The target was a SnoaL-like domain-containing protein from Mycobacteriaceae.

Target sequence: MDLQIAVPNLDLETLSRRYAAAIDHRDTAALLSVFAVDATMHVEQPGQKPGHLNGHRELERIIGIVKRFARTAHVLGQALFQPDGDLADGEIYCTAHHFSTDTSGSARDLVMHIRYIDRYAIGEDRSWRIVHRSVCVDATEHRQVRADW

Starting minibinder: MKFFKVIEVNGYRISFARENGKVKVISIRIIDGKLNEEESLVFPISKEEYDEIMEEAKDDEDIFQLLFAFPH

Folding the sequences together gives this model.
């Protein structure tokens, strides 16, 4: 594998930023816009069955799930991309916060430490899109926080 | 509080109550046979969304997936 020391391609990094913003804003159209129409997603979380989403119709379910939380904040970290012509691979770190209320009425934060393992393709419109995203949840934390939702 | 439905699936107890014309969903993780309220989540859903979930789900695992799976 030949990793380049590179400034990340702005278009590829922007896809992950748009994904994170779409999720946190509960914006279905914006979310789907970063994915190819037939894109796939695979999700692995500790202690849960792997999940699979195929195409835009299934991918929009993500918005329904994140709405279970009062707020979310997807904080992106370092990203590495390996372009190959009209294709590219990527790895992006994300610390995802999911804010909610517990049974005692206290504010909680479910923190997921995530790596996105992506494949991208440029489309006929010259726009890059995610064609596959693997969401690898490496660890979770449950925190008490102070908030008024 | 009165729950009209309670399920246990994937190591969670999920309880449903009617509140203010909506359905209140309460999820609490079960660790070693005990409820762990530090890993609990409380949120409302509309009656319409509740009905849609129950119509689509084939079993309790499906209910869990439709409520909680695939965050991100």
């Amino acid at each position: 594998m030949d990793l380049q020391i590179a400034v990340p391609n702005l278009d590829l990094e922007t896809l992950s930023r748009r994904y994170a913003a779409a999720i946190d804003h509960r914006d279905t159209a914006a979310l789907l816009s970063v994915f190819a129409v037939d894109a796939t997603m695979h999700v692995e979380q500790p202690g849960q069955k792997p999940g699979h989403l195929n195409g835009h119709r299934e991918l929009e379910r993500i918005i329904g799930i994140v709405k279970r939380f009062a707020r979310t904040a997807h904080v992106l970290g370092q990203a590495l991309f390996q372009p190959d012509g009209d294709l590219a691979d990527g790895e992006i770190y994300c610390t995802a916060h999911h804010f909610s209320t517990d049974t005692s009425g206290s504010a909680r934060d479910l923190v997921m430490h995530i790596r996105y393992i992506d494949r991208y393709a440029i489309g006929e419109d010259r726009s890059w899109r995610i064609v596959h995203r693997s969401v690898c949840v490496d660890a979770t934390e449950h925190r008490q926080v102070r908030a008024d939702w | 509080m009165k729950f009209f439905k309670v399920i246990e699936v994937n190591g969670y107890r999920i309880s449903f109550a009617r509140e203010n014309g909506k359905v209140k969903v309460i999820s609490i993780r079960i660790i070693d046979g005990k409820l762990n309220e530090e890993e609990s989540l409380v949120f409302p859903i509309s009656k319409e969304e509740y009905d849609e979930i129950m119509e689509e789900a084939k079993d309790d695992e499906d209910i869990f997936q439709l409520l909680f799976a695939f965050p991100h």

All structures and outcomes here were predicted by computation, and none was tested experimentally.

## Round 1: positions 69 and 72

When it came to leucine in place of the binder's Ala69 and tyrosine in place of its His72, predicted binding stayed about where it was. Both sat in the C-terminal loop. Ala69 had grazed target Ile65, and leucine only brushed target Val43, Gln45 and Gln48. Tyrosine kept the histidine's contact with target Met112 but lost its hydrogen bond and packing with target His98. Neither mutation was kept.

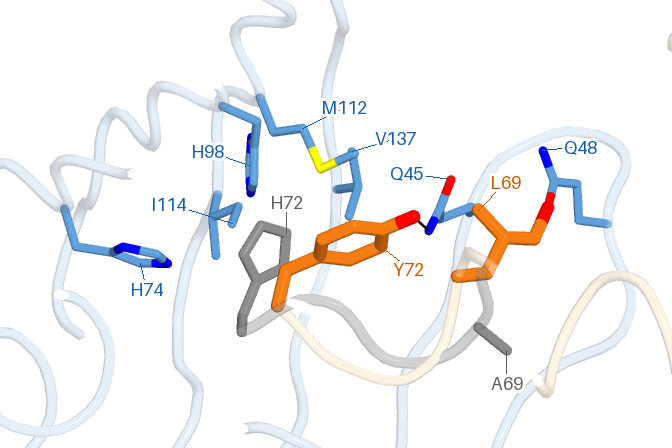
Leucine in place of Ala69 and tyrosine in place of His72, with old side chains gray, new ones orange and target residues, including Gln45, His98 and Met112, blue. Here and below, any dashes link polar atoms that lie close in one sampled model; the text goes by what most predictions agree on, which may be fewer bonds.

## Round 2: position 69

On the matter of methionine in place of binder Ala69, modelled binding was essentially unaffected. The longer side chain reached target Gln48, and binder Pro71 met target Val137, while binder His72 gained target Ile62 and lost target Met112. The loop's new contacts brought no clear benefit, and alanine stayed.

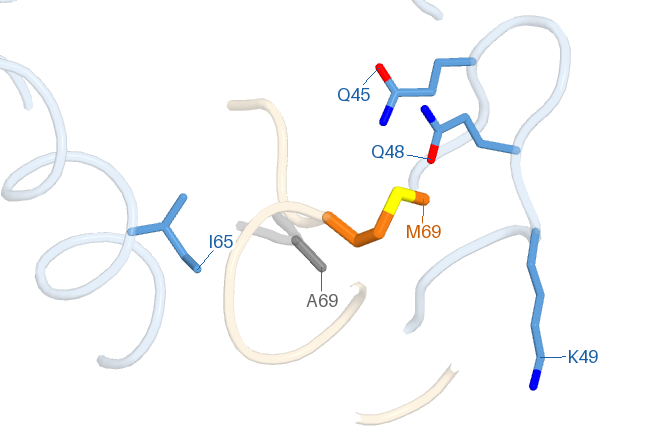
Methionine in place of Ala69, with target Gln45, Gln48, Lys49 and Ile65.

## Round 3: position 66

For the variant with aspartate in place of binder Leu66, predicted affinity fell far below that of the working design. Leu66, in the second helix, had hydrogen-bonded through its backbone to target Arg68. The variant could not be placed reliably on the target and was discarded. A short, charged side chain with little liking for helices may have unsettled the structure presenting that backbone.

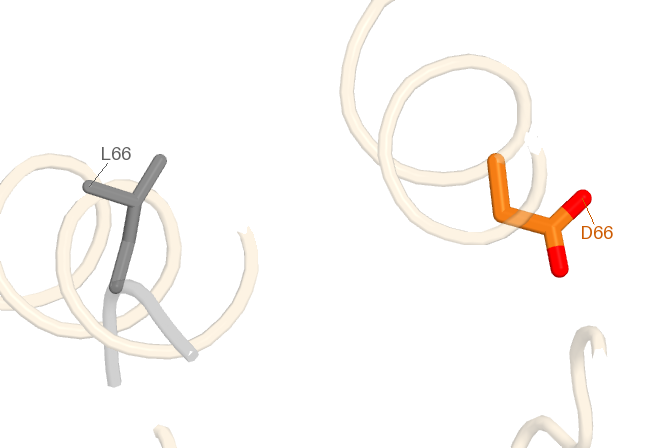
Aspartate in place of Leu66, with the variant laid onto the working design's pose.

## Round 4: position 38

Binding with aspartate in place of binder Glu38 was predicted to be on par with that of the working design. This loop glutamate had rested against target Arg108, and the shorter acid formed a salt bridge with it. Binder His72 meanwhile lost its packing against target His98 and Met112, possibly offsetting the gain. Glutamate was retained.

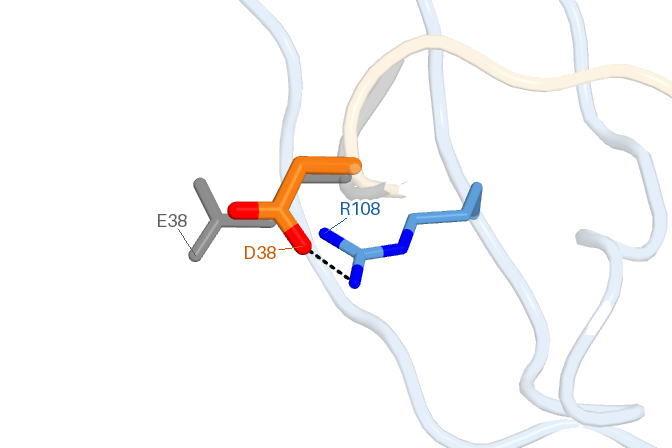
Aspartate in place of Glu38, with target Arg108.

## Round 5: position 42

When it came to arginine in place of binder Val42, computed binding got worse. Valine, in the fourth strand, had paired backbone to backbone with target Thr101 and leaned on target Thr103. Arginine only skimmed that stretch, and binder Leu66 lost its backbone hydrogen bond to target Arg68. Compact, beta-branched valine favors strand geometry and probably supported the pairing better, so it stayed.

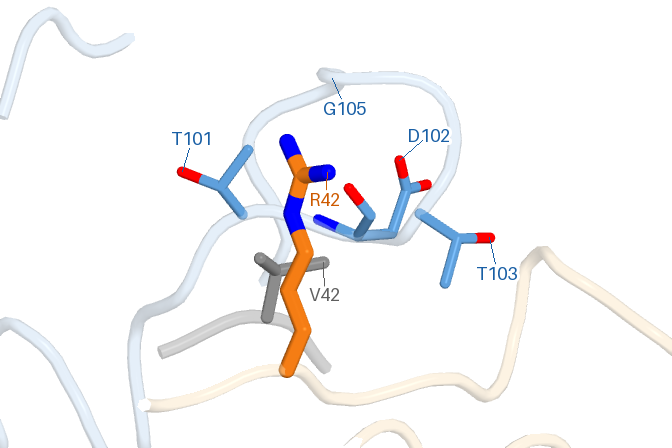
Arginine in place of Val42, with target Thr101, Asp102, Thr103 and Gly105.

## Round 6: position 68

On the matter of isoleucine in place of binder Phe68, predicted binding improved. Both residues made only glancing contact with target Ile65 from the second helix, so the contacts did not explain the gain. The smaller aliphatic side chain may have fitted better within the binder itself. The mutation entered the working design.

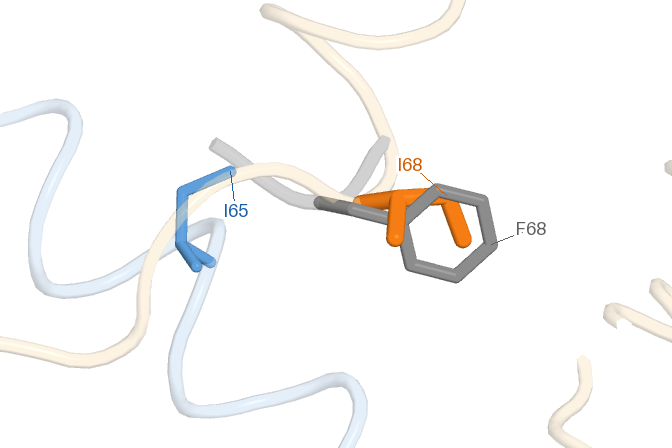
Isoleucine in place of Phe68, with target Ile65.

## Round 7: positions 37 and 53

For the binder with aspartate in place of Glu37 and leucine in place of Ile53, expected affinity fell relative to the working design. Aspartate preserved the loop's hydrogen bond to target Thr103. In the first helix, leucine lost the isoleucine's faint contact with target Arg68. These small changes did not reveal which mutation was responsible, and both were dropped.

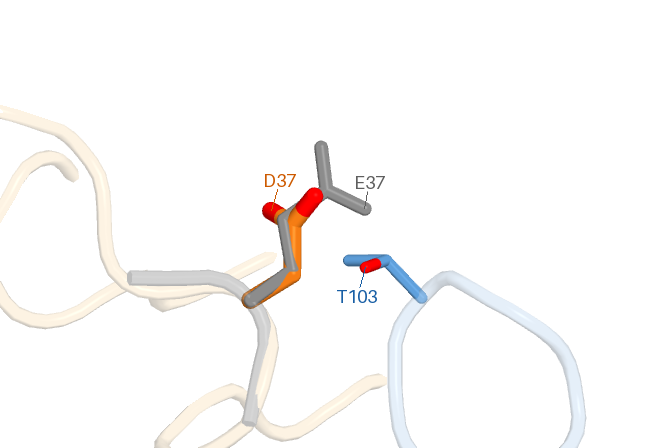
Aspartate in place of Glu37, with target Thr103.

## Round 8: position 41

Binding with methionine in place of binder Leu41 was predicted to be better than that of the working design. From the fourth strand, leucine had lain against target Phe69. Methionine kept that contact and added target Arg68 and Ser100, plausibly because its flexible, unbranched chain reached further. Next door, binder Ser40 gained packing and a further hydrogen bond with target Thr103, although binder Val42 lost its packing against target Asp102. Methionine was carried forward.

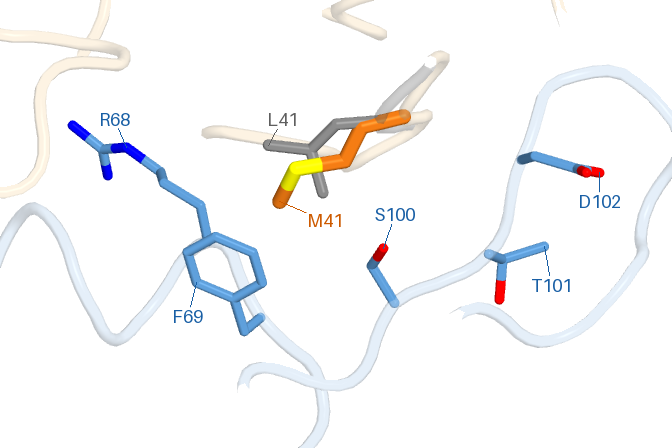
Methionine in place of Leu41, with target Arg68, Phe69, Ser100, Thr101 and Asp102.

## Round 9: positions 45 and 53

When it came to alanine in place of binder Ile45 and leucine in place of binder Ile53, modelled binding got worse. Both positions, in the fourth strand and first helix respectively, lost their light touch on target Arg68. Binder Met41 also lost its packing against that arginine, while binder Leu67 settled against it. The isoleucines may have shaped the surface that received the arginine, though their effects were not separated. Both were retained.

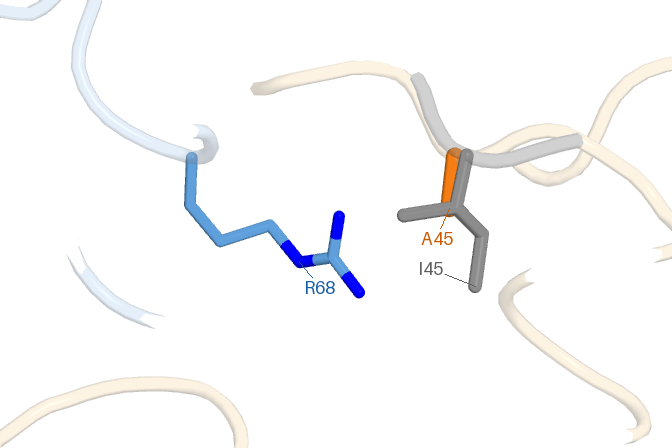
Alanine in place of Ile45, with target Arg68.

## Round 10: positions 42 and 72

On the matter of tyrosine in place of binder Val42 and serine in place of binder His72, predicted binding suffered. Tyrosine preserved the strand pairing with target Thr101 but lost the valine's fit against target Thr103. By this stage His72 had a backbone hydrogen bond to target Tyr19, which serine maintained. The visible loss was at position 42, but the smaller terminal side chain could also have contributed. Neither mutation was adopted.

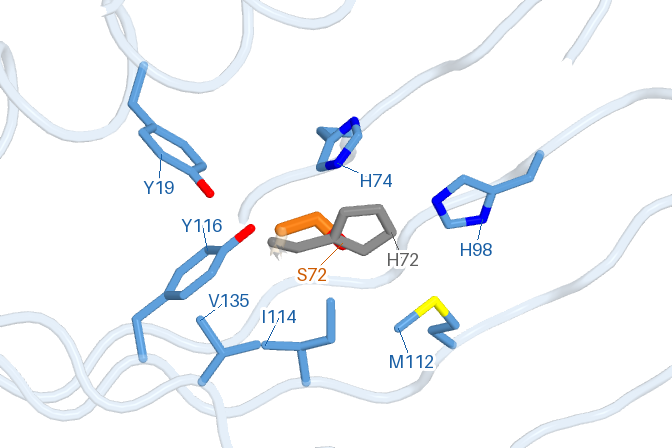
Serine in place of His72, with target residues including Tyr19, His74, His98 and Met112.

## Round 11: positions 61 and 67

For the binder with aspartate in place of Glu61 and tyrosine in place of Leu67, computed affinity fell. Both lay in the second helix. Aspartate kept the salt bridge to target Lys49 and added packing there, while tyrosine kept the backbone hydrogen bond to target Arg68. Neighboring binder Leu66, however, lost its own bond to that arginine, suggesting that one or both mutations had shifted the helix. The pair was set aside.

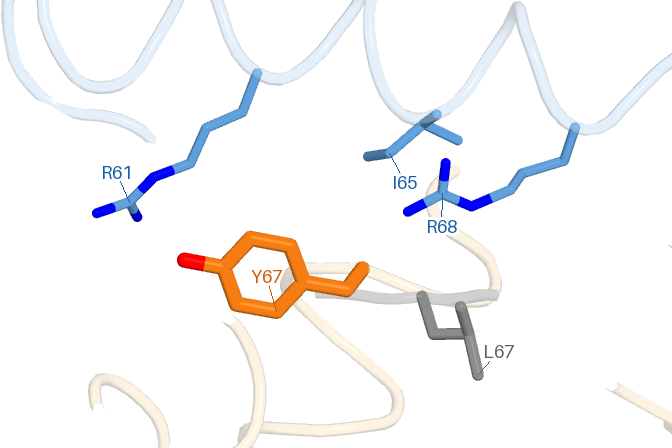
Tyrosine in place of Leu67, with target Arg61, Ile65 and Arg68.

## Round 12: position 43

Binding with glutamate in place of binder Phe43 was predicted to be far worse than that of the working design. Phenylalanine, in the fourth strand, had lain against target Arg68. Glutamate kept that contact and added a salt bridge, and further contacts appeared elsewhere, so the contacts alone did not explain the drop. The nonpolar ring may have supported both the arginine and the binder's fold, in a spot where shielding a charge from water was costly. Phenylalanine stayed.

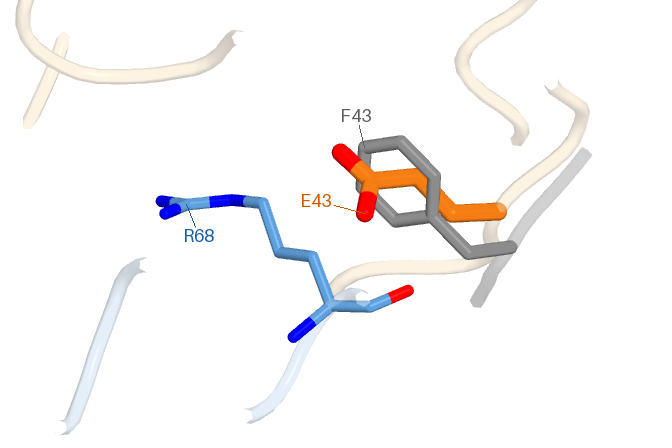
Glutamate in place of Phe43, with target Arg68.

## Round 13: positions 38 and 72

When it came to serine in place of binder Glu38 and tyrosine in place of binder His72, predicted binding stayed roughly where it was. Serine scarcely reached target Arg108, against which glutamate had rested. Tyrosine exchanged the backbone hydrogen bond to target Tyr19 for nonpolar contact with target Val43 and Met112. Gains and losses may have balanced, and the working design was unchanged.

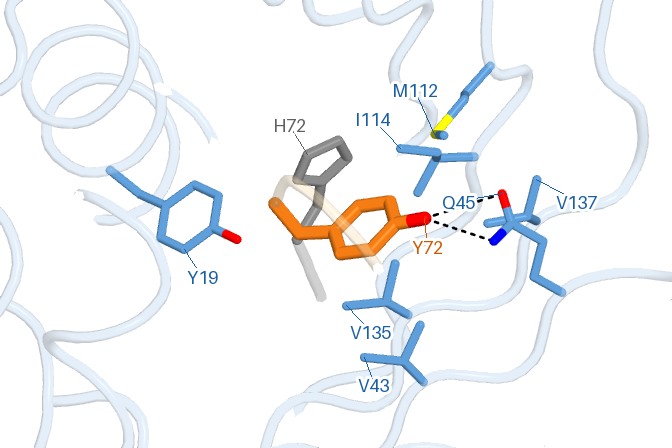
Tyrosine in place of His72, with target residues including Tyr19, Val43 and Met112.

## Round 14: positions 42 and 68

On the matter of asparagine in place of binder Val42 and methionine in place of binder Ile68, modelled binding suffered badly. Asparagine lost the backbone pairing with target Thr101 and only brushed target Thr103, while binder Leu66 lost its hydrogen bond to target Arg68. Methionine, like isoleucine, grazed target Ile65. The resemblance to round 5 pointed toward a disturbed strand, although methionine could have shared the blame. Both mutations were discarded.

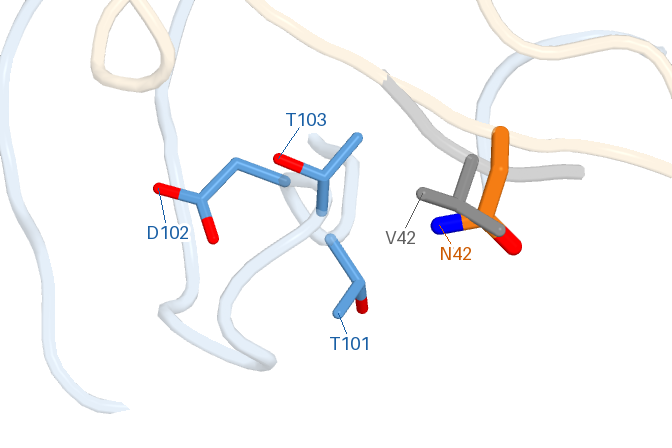
Asparagine in place of Val42, with target Thr101, Asp102 and Thr103.

## Round 15: positions 64 and 72

For the binder with tyrosine in place of Phe64 and glutamine in place of His72, predicted affinity rose far above that of the working design. In the second helix, tyrosine turned simple contact with target Gln48 into a hydrogen bond. Where histidine had offered a backbone bond to target Tyr19, glutamine hydrogen-bonded to that tyrosine, nestled against target Ile62 and bonded through its backbone to target His74 and His98. Binder Phe70 also gained contact with target Pro50.

The added hydroxyl and the flexible amide probably suited these polar partners, but neither mutation was tried alone. Both were carried forward.

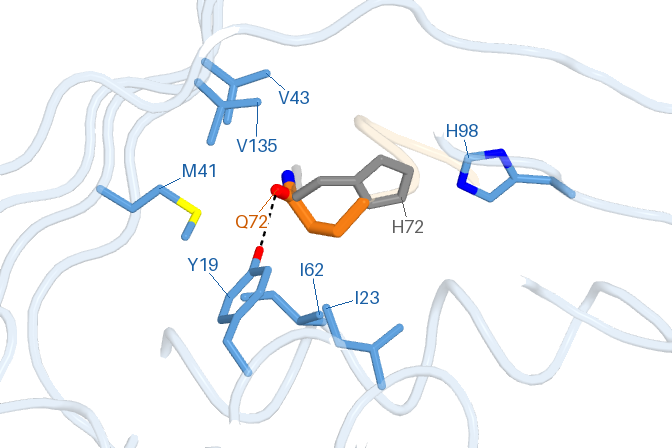
Glutamine in place of His72, with target residues including Tyr19, Ile62 and His98.

## Round 16: position 43

Binding with tyrosine in place of binder Phe43 was predicted to be far worse than that of the working design. The ring still lay against target Arg68, and binder Pro71 gained contact with target Ile65, so no lost contact accounted for the result. Together with round 12, it suggested that this site tolerated polar groups poorly, even a hydroxyl. The mutation was rejected.

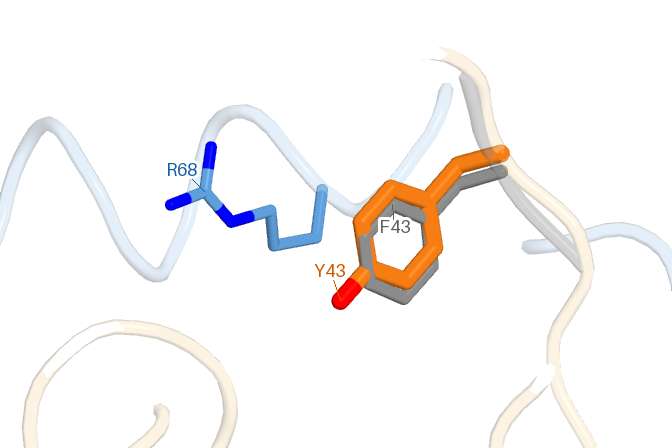
Tyrosine in place of Phe43, with target Arg68.

## The final design and what the predictions favored

The best design came from round 15 and was predicted to bind far better than the start, with a confidently modelled interface. It carried methionine in place of Leu41, tyrosine in place of Phe64, isoleucine in place of Phe68 and glutamine in place of His72.

Final sequence: MKFFKVIEVNGYRISFARENGKVKVISIRIIDGKLNEEESMVFPISKEEYDEIMEEAKDDEDIYQLLIAFPQ

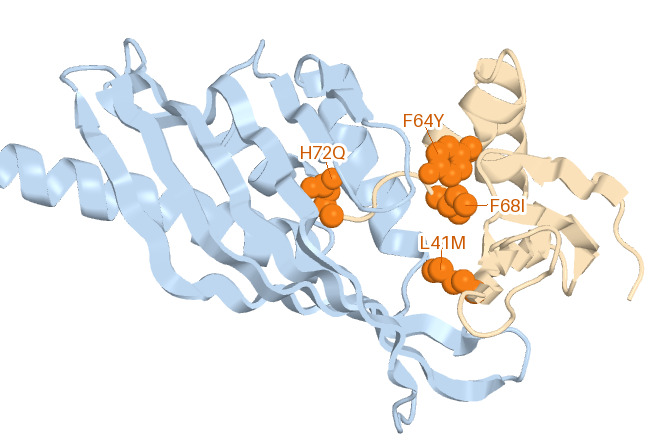
The final complex, with the target pale blue, the binder pale orange and side chains that differ from the start as orange spheres.

The predictions favored a binder strand paired with target Thr101, carrying flexible, nonpolar methionine at 41, beta-branched valine at 42 and phenylalanine at 43, with binder Glu37 and Ser40 hydrogen-bonding to target Thr103. Target Arg68 was a hub, held by the binder's Met41 and Phe43, a salt bridge from its Glu49, and the backbone of its Leu66 and Leu67. Further along the binder, the predictions preferred isoleucine to phenylalanine at 68, and favored hydrogen-bonding tyrosine at 64 together with glutamine at 72, the former facing target Gln48 and the latter target Tyr19, His74 and His98.

Binder positions 38 and 69 appeared tolerant of the mutations tried. The predictions disfavored aspartate at 66, glutamate or tyrosine at 43, and every variant that replaced Val42 or Ile53, though most of those carried a second mutation. Aspartate at 61 combined with tyrosine at 67 also fared worse. Added polar groups were favored at positions 64 and 72 together, but at 43 even a new salt bridge did not make up for losing phenylalanine.